Mutations at the interface of a minibinder and KaiB 1

The target is KaiB 1 from Bacteroidota: MTNEEPGEVEKNGQEEVEFVLRLYVIGASSNSVRAITNLKDICETYIKGRYSLDIIDVYQQKEIAEAQQLIALPLLIKTFPLPERRLIGDMSDKDRVLRGLGIIV

The starting design is a 93-residue minibinder: MSKEIKKPFKKNPEGLNIYFDKGILYYQKKDGTFVPMQRIPSGDPKIKVIPEDNRAEITFKDKDKKRRIIAEIYEGKKGNYFIKLDPEEIEEN

Modelled complex:
């Protein structure tokens, strides 16, 4: 395994990451904690090693929080693979989340 | 886990309440509160609700193109909700 070497990064045709995910939450609310916990569990159970997940706490970024007030949080956006998918909720219905992300189990 | 999509859903007898105000599409929860779902860029979307499928179809004009968004909406026992928004291609006249 030599993938830690700087400047000589090998790309194996995007096979390392199949799903690019971004989860927007508000602070440490119970809804936020559930969404994070549920989503991490789904990803580790079904797409372990094949996803990138970025969790953004909009409480720390006031401009994003103001824009996101018009959209219910938590908000999960899958930006890759296309098409883009937007799921709103705490991710508690895991079967619906899997289908919404296009994960075949 | 077998095909969960075949499980019977208890249909909501009051239907699926979709609301549009000031450019924003909303789902109204059973307790009456509003969940913003999507900004619609053009001012007069056509909304068709198919409550037996937990589905709404929102058709609108974006510049010179017709666009449609399919919303699937489920509300759980604790008032938690799942909303999925999918674009759909529409042929132009």
């Amino acid at each position: 395994m030599t993938n830690e070497e700087p400047g000589e990064v090998e790309k194996n045709g995007q096979e390392e990451v199949e799903f690019v995910l971004r989860l927007y939450v508000i602070g440490a609310s119970s809804n936020s904690v559930r969404a994070i916990t549920n989503l991490k569990d789904i990803c580790e159970t079904y797409i372990k090693g094949r996803y990138s997940l970025d969790i953004i706490d909009v409480y720390q970024q006031k401009e994003i929080a103001e824009a996101q007030q018009l959209i219910a949080l938590p908000l999960l956006i899958k930006t890759f693979p296309l098409p883009e998918r937007r799921l709103i909720g705490d991710m508690s219905d895991k079967d619906r989340v899997l289908r919404g992300l296009g994960i075949i189990v | 886990m077998s095909k969960e999509i075949k499980k019977p859903f208890k249909k909501n007898p009051e239907g699926l309440n979709i609301y549009f105000d000031k450019g924003i599409l909303y789902y109204q929860k059973k307790d009456g509160t509003f969940v913003p779902m999507q900004r619609i860029p053009s001012g007069d979307p056509k909304i068709k609700v198919i409550p037996e499928d937990n589905r709404a179809e929102i058709t609108f004009k974006d510049k010179d193109k017709k666009r449609r968004i399919i919303a699937e909406i489920y509300e759980g026992k604790k008032g938690n909700y799942f909303i999925k928004l999918d674009p759909e291609e529409i042929e132009e006249n």

All structures and binding effects described here are computed, and none has been measured.

The site centers on a target strand, R85 to I88. The binder lays its seventh strand alongside it, with backbone hydrogen bonds from I83 to target I88 and from L85 to target R86. Binder F82 rests against target L87, R96 and V97, while binder K84 and D86 lie near target R85. On the binder's third strand, P36 meets a target loop at I71 and A72. Below, residues belong to the binder unless labelled as the target's, and each variant is built on and compared with the working design, the best so far.

For the D86Y variant, we would expect weaker binding than for the starting design. The aspartate forms a salt bridge with target R85, which tyrosine cannot do, and the variant has no reliable modelled position on the target. Losing that charge probably leaves the repulsion between binder K84 and target R85 unbalanced.

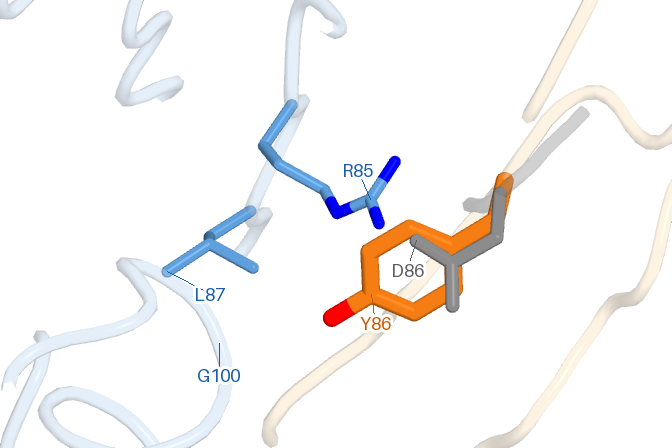
D86Y is overlaid on the earlier design's pose, with the old side chain gray, the new one orange, and target R85, L87 and G100 blue. The close-ups each come from a single predicted structure, whose polar contacts are dashed; the text counts only contacts that most of the models share.

What E4K with P36Y does to predicted binding is reduce it. E4 lies in a loop with no lasting target contact, whereas P36 sits against target I71 and hydrogen-bonds to the backbone of target A72. Tyrosine may be too bulky there, but the variant's placement is uncertain and neither mutation is tested alone.

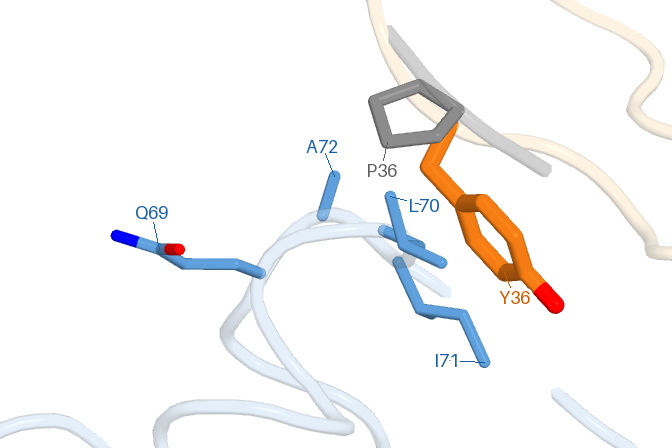
P36Y is overlaid on the earlier pose beside target Q69, L70, I71 and A72.

Put simply, D53E with K84D is predicted to make the binder hold the target much more tightly. Loop position 53 makes no stable contact before or after. At 84, a like charge beside target R85 becomes a salt bridge, and contact with target L87 survives. E72 also gains a salt bridge to target R99, and P87 meets target P83 and E84. The charge reversal is the likelier cause, though it is not isolated. Both mutations enter the working design.

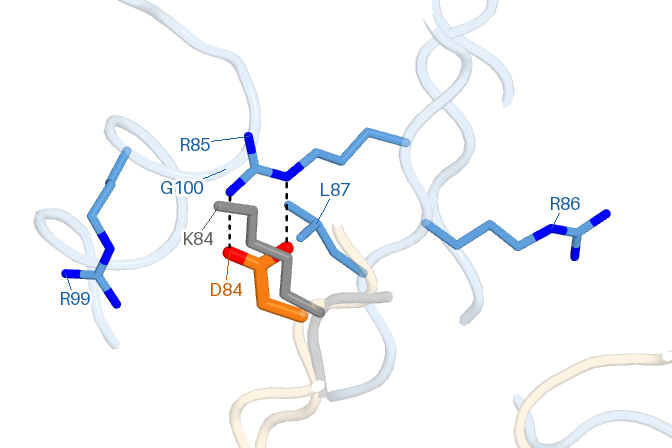
K84D is shown with target R85, L87, R99 and G100.

Introduced into the working design, Y81Q and F82I produce a large predicted loss in binding. Y81 had lain against target I88, and F82 against target L87, R96 and V97. Removing both rings plausibly costs much nonpolar packing, although no dependable model of the new complex emerges.

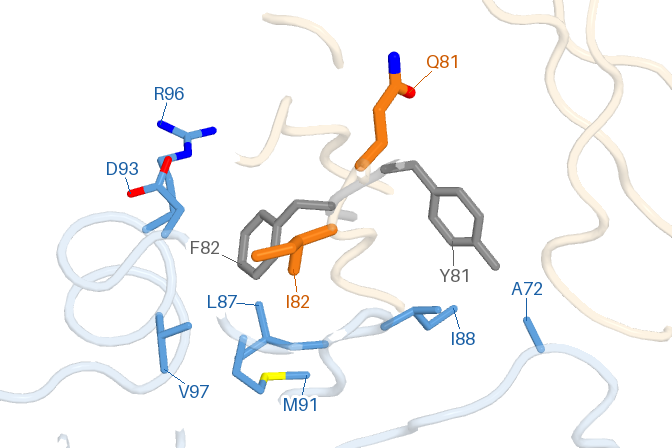
Y81Q and F82I are shown with target L87, I88, R96 and V97.

With Y81I and I83K, predicted affinity is greatly diminished. Both original side chains touch target I88, and the variant cannot be placed with confidence. Lysine could keep the backbone hydrogen bond at 83, but its charge is probably a poor match for this hydrophobic neighbor.

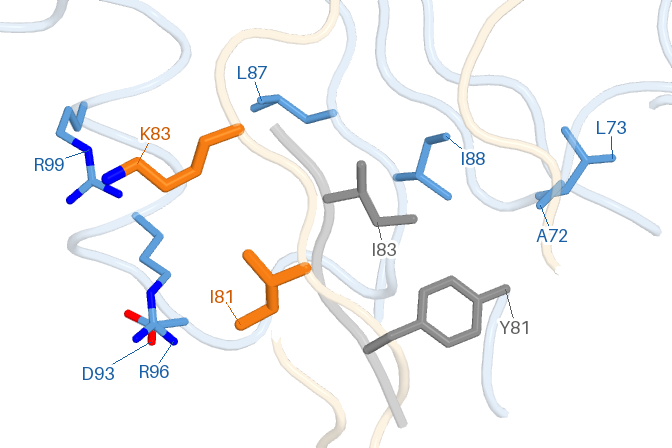
Y81I and I83K are overlaid on the earlier pose near target A72, L73 and I88.

For Q38M with Y74F, we would expect weaker binding than the working design's. Q38 grazes target I71 and R86, while methionine grazes only the former. On the sixth strand, ring 74 stays against target R96 without its hydroxyl. E72 gains a salt bridge to that arginine, but P36 loses its hydrogen bond to target A72 and P87 leaves target R85, losses that may outweigh the gain.

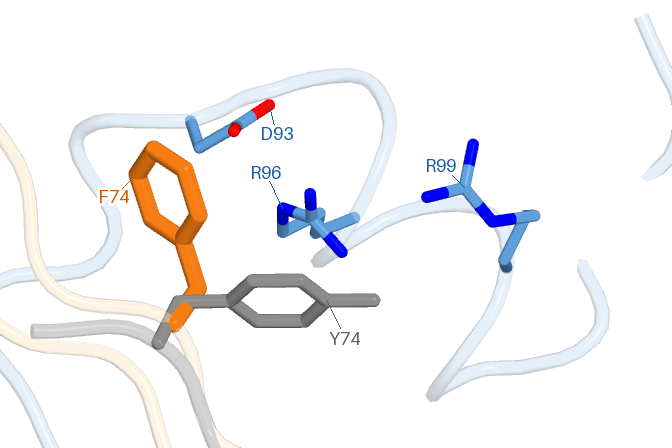
Y74F is shown with target D93, R96 and R99.

What D84H does to computed binding is reduce it sharply. The aspartate pairs with target R85 and touches target L87, whereas the histidine variant finds no well-defined position. Histidine is larger and mostly neutral, so this single mutation suggests that a small acid matters here.

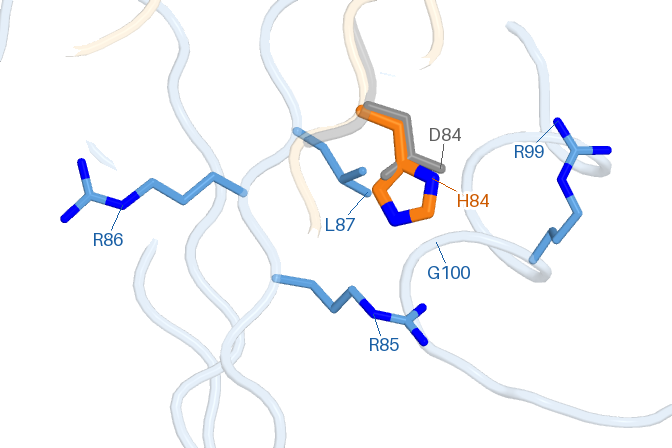
D84H is shown with target R85, R86 and L87.

In short, D86I with P87K is predicted to make the binder stick far less tightly. Isoleucine gives up a salt bridge to target R85, and lysine replaces a proline that lies along target P83, E84 and R85. The new geometry is uncertain, but both changes make this stretch more positive, which probably disfavors facing an arginine.

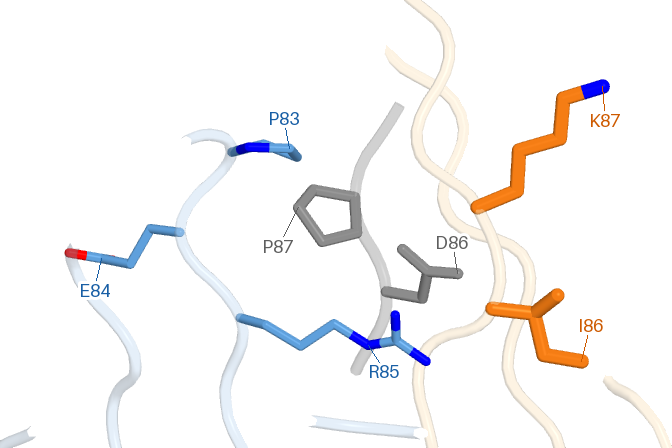
D86I and P87K are overlaid on the earlier pose beside target P83, E84 and R85.

Introduced together, I83A and D84P produce a large loss in modelled binding, and no reliable complex. Alanine offers target I88 less surface, while proline removes the charge facing target R85. Proline also lacks a backbone NH and may distort the pairing strand.

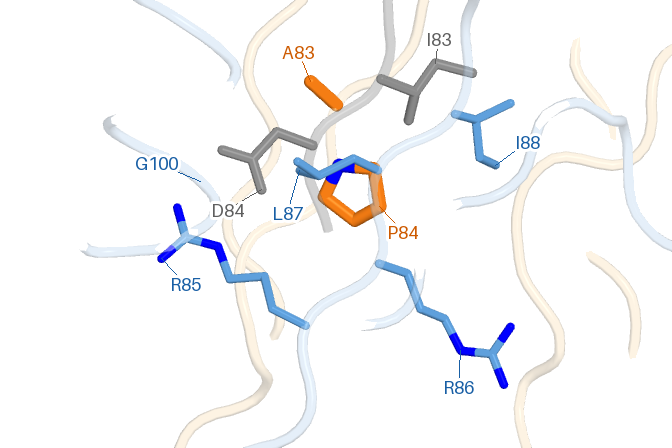
I83A and D84P are overlaid on the earlier pose along target R85 to I88.

With Q38D and E72Q, computed affinity falls far below the working design's. Q38 only brushes target I71 and R86, while E72, on the sixth strand, forms a salt bridge with target R99. Neutralizing E72 may contribute, but the variant's placement is unresolved and the two effects cannot be separated.

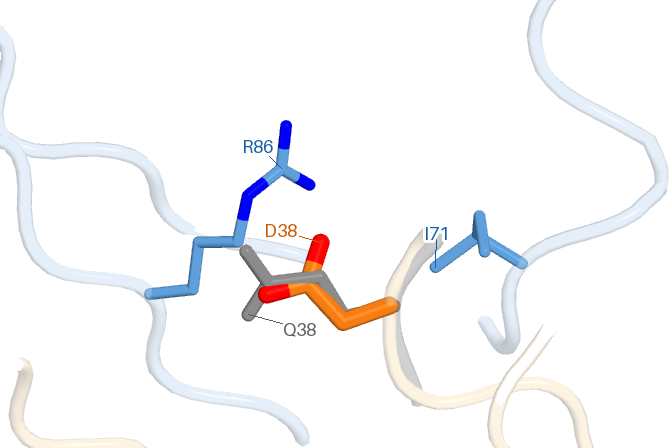
Q38D is overlaid on the earlier pose near target I71 and R86.

For R39F with I83Q, we would expect much weaker binding. R39, on the third strand, only skims target L70 and I71, whereas I83 presses against target I88. No trustworthy arrangement emerges, though a polar glutamine at 83 plausibly spoils that hydrophobic contact.

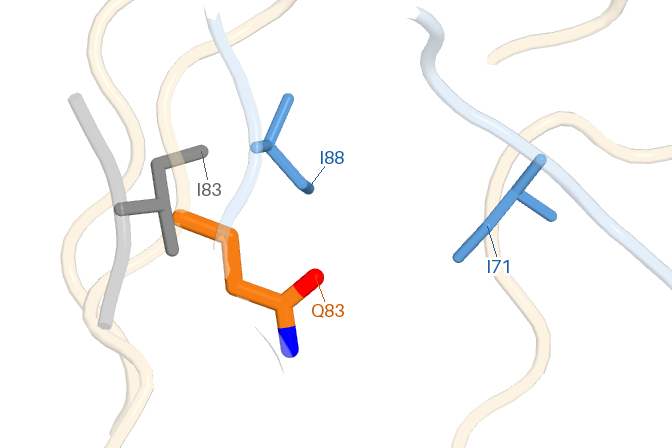
I83Q is shown with target I71 and I88.

The effect of D84Y on predicted binding is to reduce it greatly. Tyrosine reaches target L87, R96, R99 and G100 and hydrogen-bonds to the backbone of target R96. However, the salt bridge to target R85 disappears, as do P36's hydrogen bond to target A72 and L85's packing against target R86. Wider contact apparently cannot repay those losses.

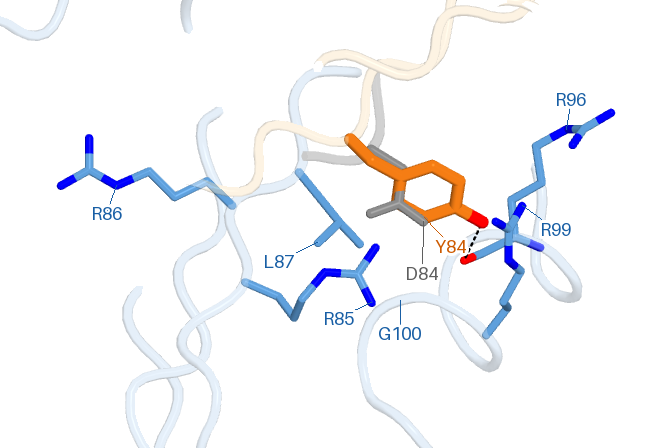
D84Y is shown with target R85, L87, R96, R99 and G100.

Put simply, D86Y, now made alongside D84, is predicted to make the binder stick more tightly. Tyrosine stays against target R85 without the salt bridge, and P87 loses contact with target E84 and R85. The same mutation ranked worse alongside K84. A reasonable inference is that D84 now satisfies the arginine's charge, freeing position 86 to offer it an aromatic surface. Y86 joins the working design.

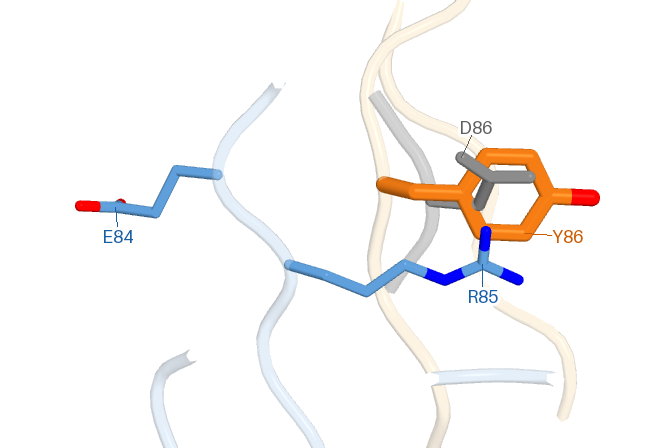
D86Y is shown with target E84 and R85.

Introduced into this working design, M37L produces a predicted loss in binding. The third-strand methionine lightly touches target I71, R86 and I88, and leucine no longer reaches the arginine. Such marginal contacts do not clearly explain the result.

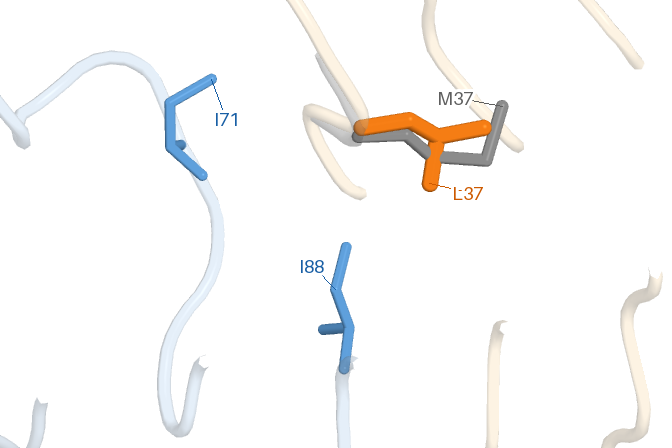
M37L is shown with target I71 and I88.

With Y81L and D84K, expected affinity is greatly diminished and the bound position is uncertain. Y81 by now only brushes target A72, L73, I88 and G89. Lysine at 84 probably repels target R85, with no acid left at 86 to compensate, though its share of the loss is not isolated.

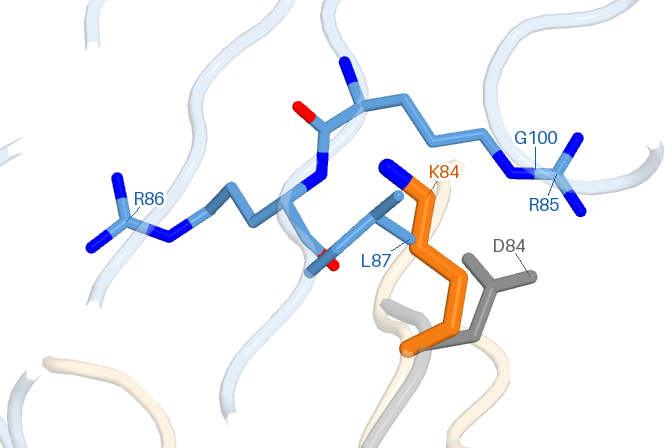
D84K is overlaid on the earlier pose near target R85, R86 and L87.

For P36I with L85I, we would expect far weaker binding. I85 keeps leucine's packing and backbone hydrogen bond with target R86. I36 retains target L70 but loses target I71 and A72, including the hydrogen bond. The contacts point to position 36, where proline's compact ring may fit the loop better.

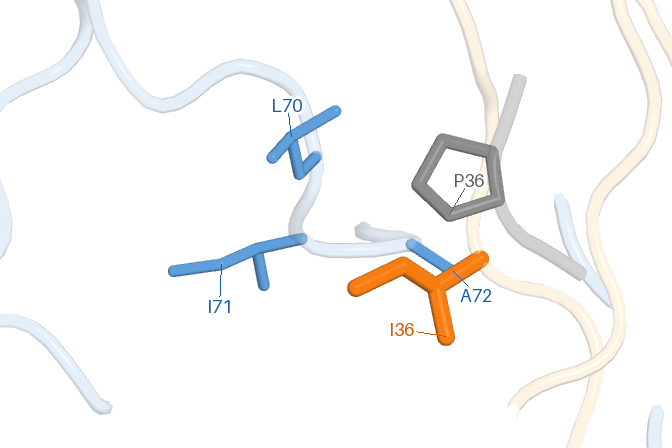
P36I is shown with target L70, I71 and A72.

What I24E with D84I does to modelled binding is reduce it severely. Position 24, on the second strand, loses a faint contact with target L70. I84 touches target L87 and G100 but cannot pair with target R85, and P36 loses its backbone hydrogen bond. New packing, including F82 against target M91, seems insufficient to compensate.

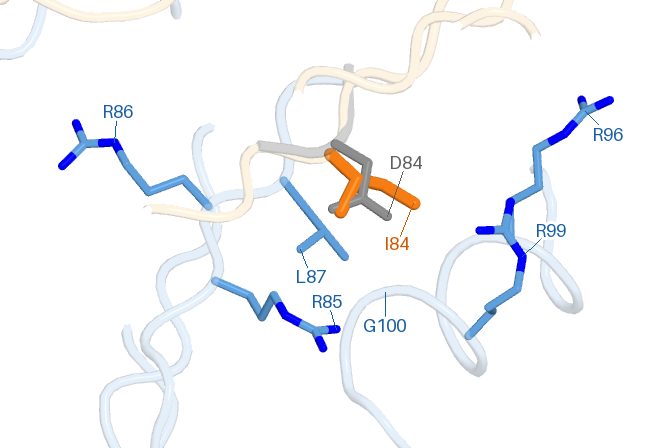
D84I is shown with target R85, L87 and G100.

In short, F82D with P87T is predicted to make the binder hold much less tightly. D82 gains a salt bridge to target R96, but forfeits the ring's packing and sits near the like charges of target D90 and D93. T87 leaves target P83 and only grazes target E84. Lost packing and repulsion probably both contribute.

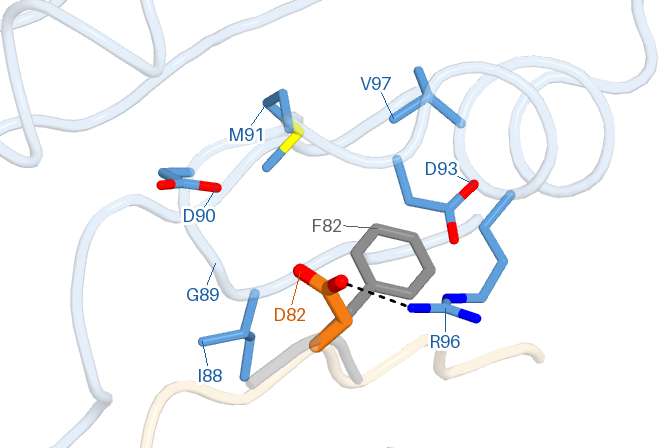
F82D is shown with target D90, D93, R96 and V97.

The best design overall carries D53E, K84D and D86Y, has a confidently modelled interface, and is predicted to bind far better than the start: MSKEIKKPFKKNPEGLNIYFDKGILYYQKKDGTFVPMQRIPSGDPKIKVIPEENRAEITFKDKDKKRRIIAEIYEGKKGNYFIDLYPEEIEEN

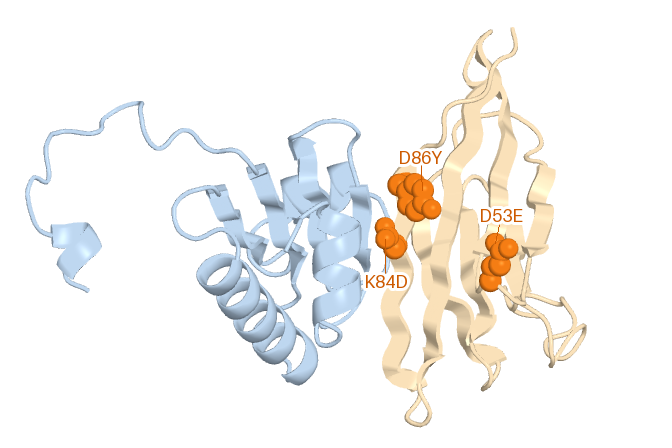
The final complex shows the target in pale blue and the binder in pale orange, with side chains that differ from the start as orange spheres.

The predictions favor a binder strand that pairs with target R86 and I88 through positions 85 and 83. Their clearest preference is for aspartate at 84, facing target R85, and they favor tyrosine at 86 only with that acid present. Less directly, because the evidence comes from paired mutations, they support an aromatic ring at 82, a hydrophobic isoleucine at 83, and prolines at 36 and 87 against the target's loops. They disfavor positive charge beside target R85, polar side chains at 82 or 83, and extra packing bought at the cost of the salt bridge at 84 or the backbone hydrogen bond to target A72.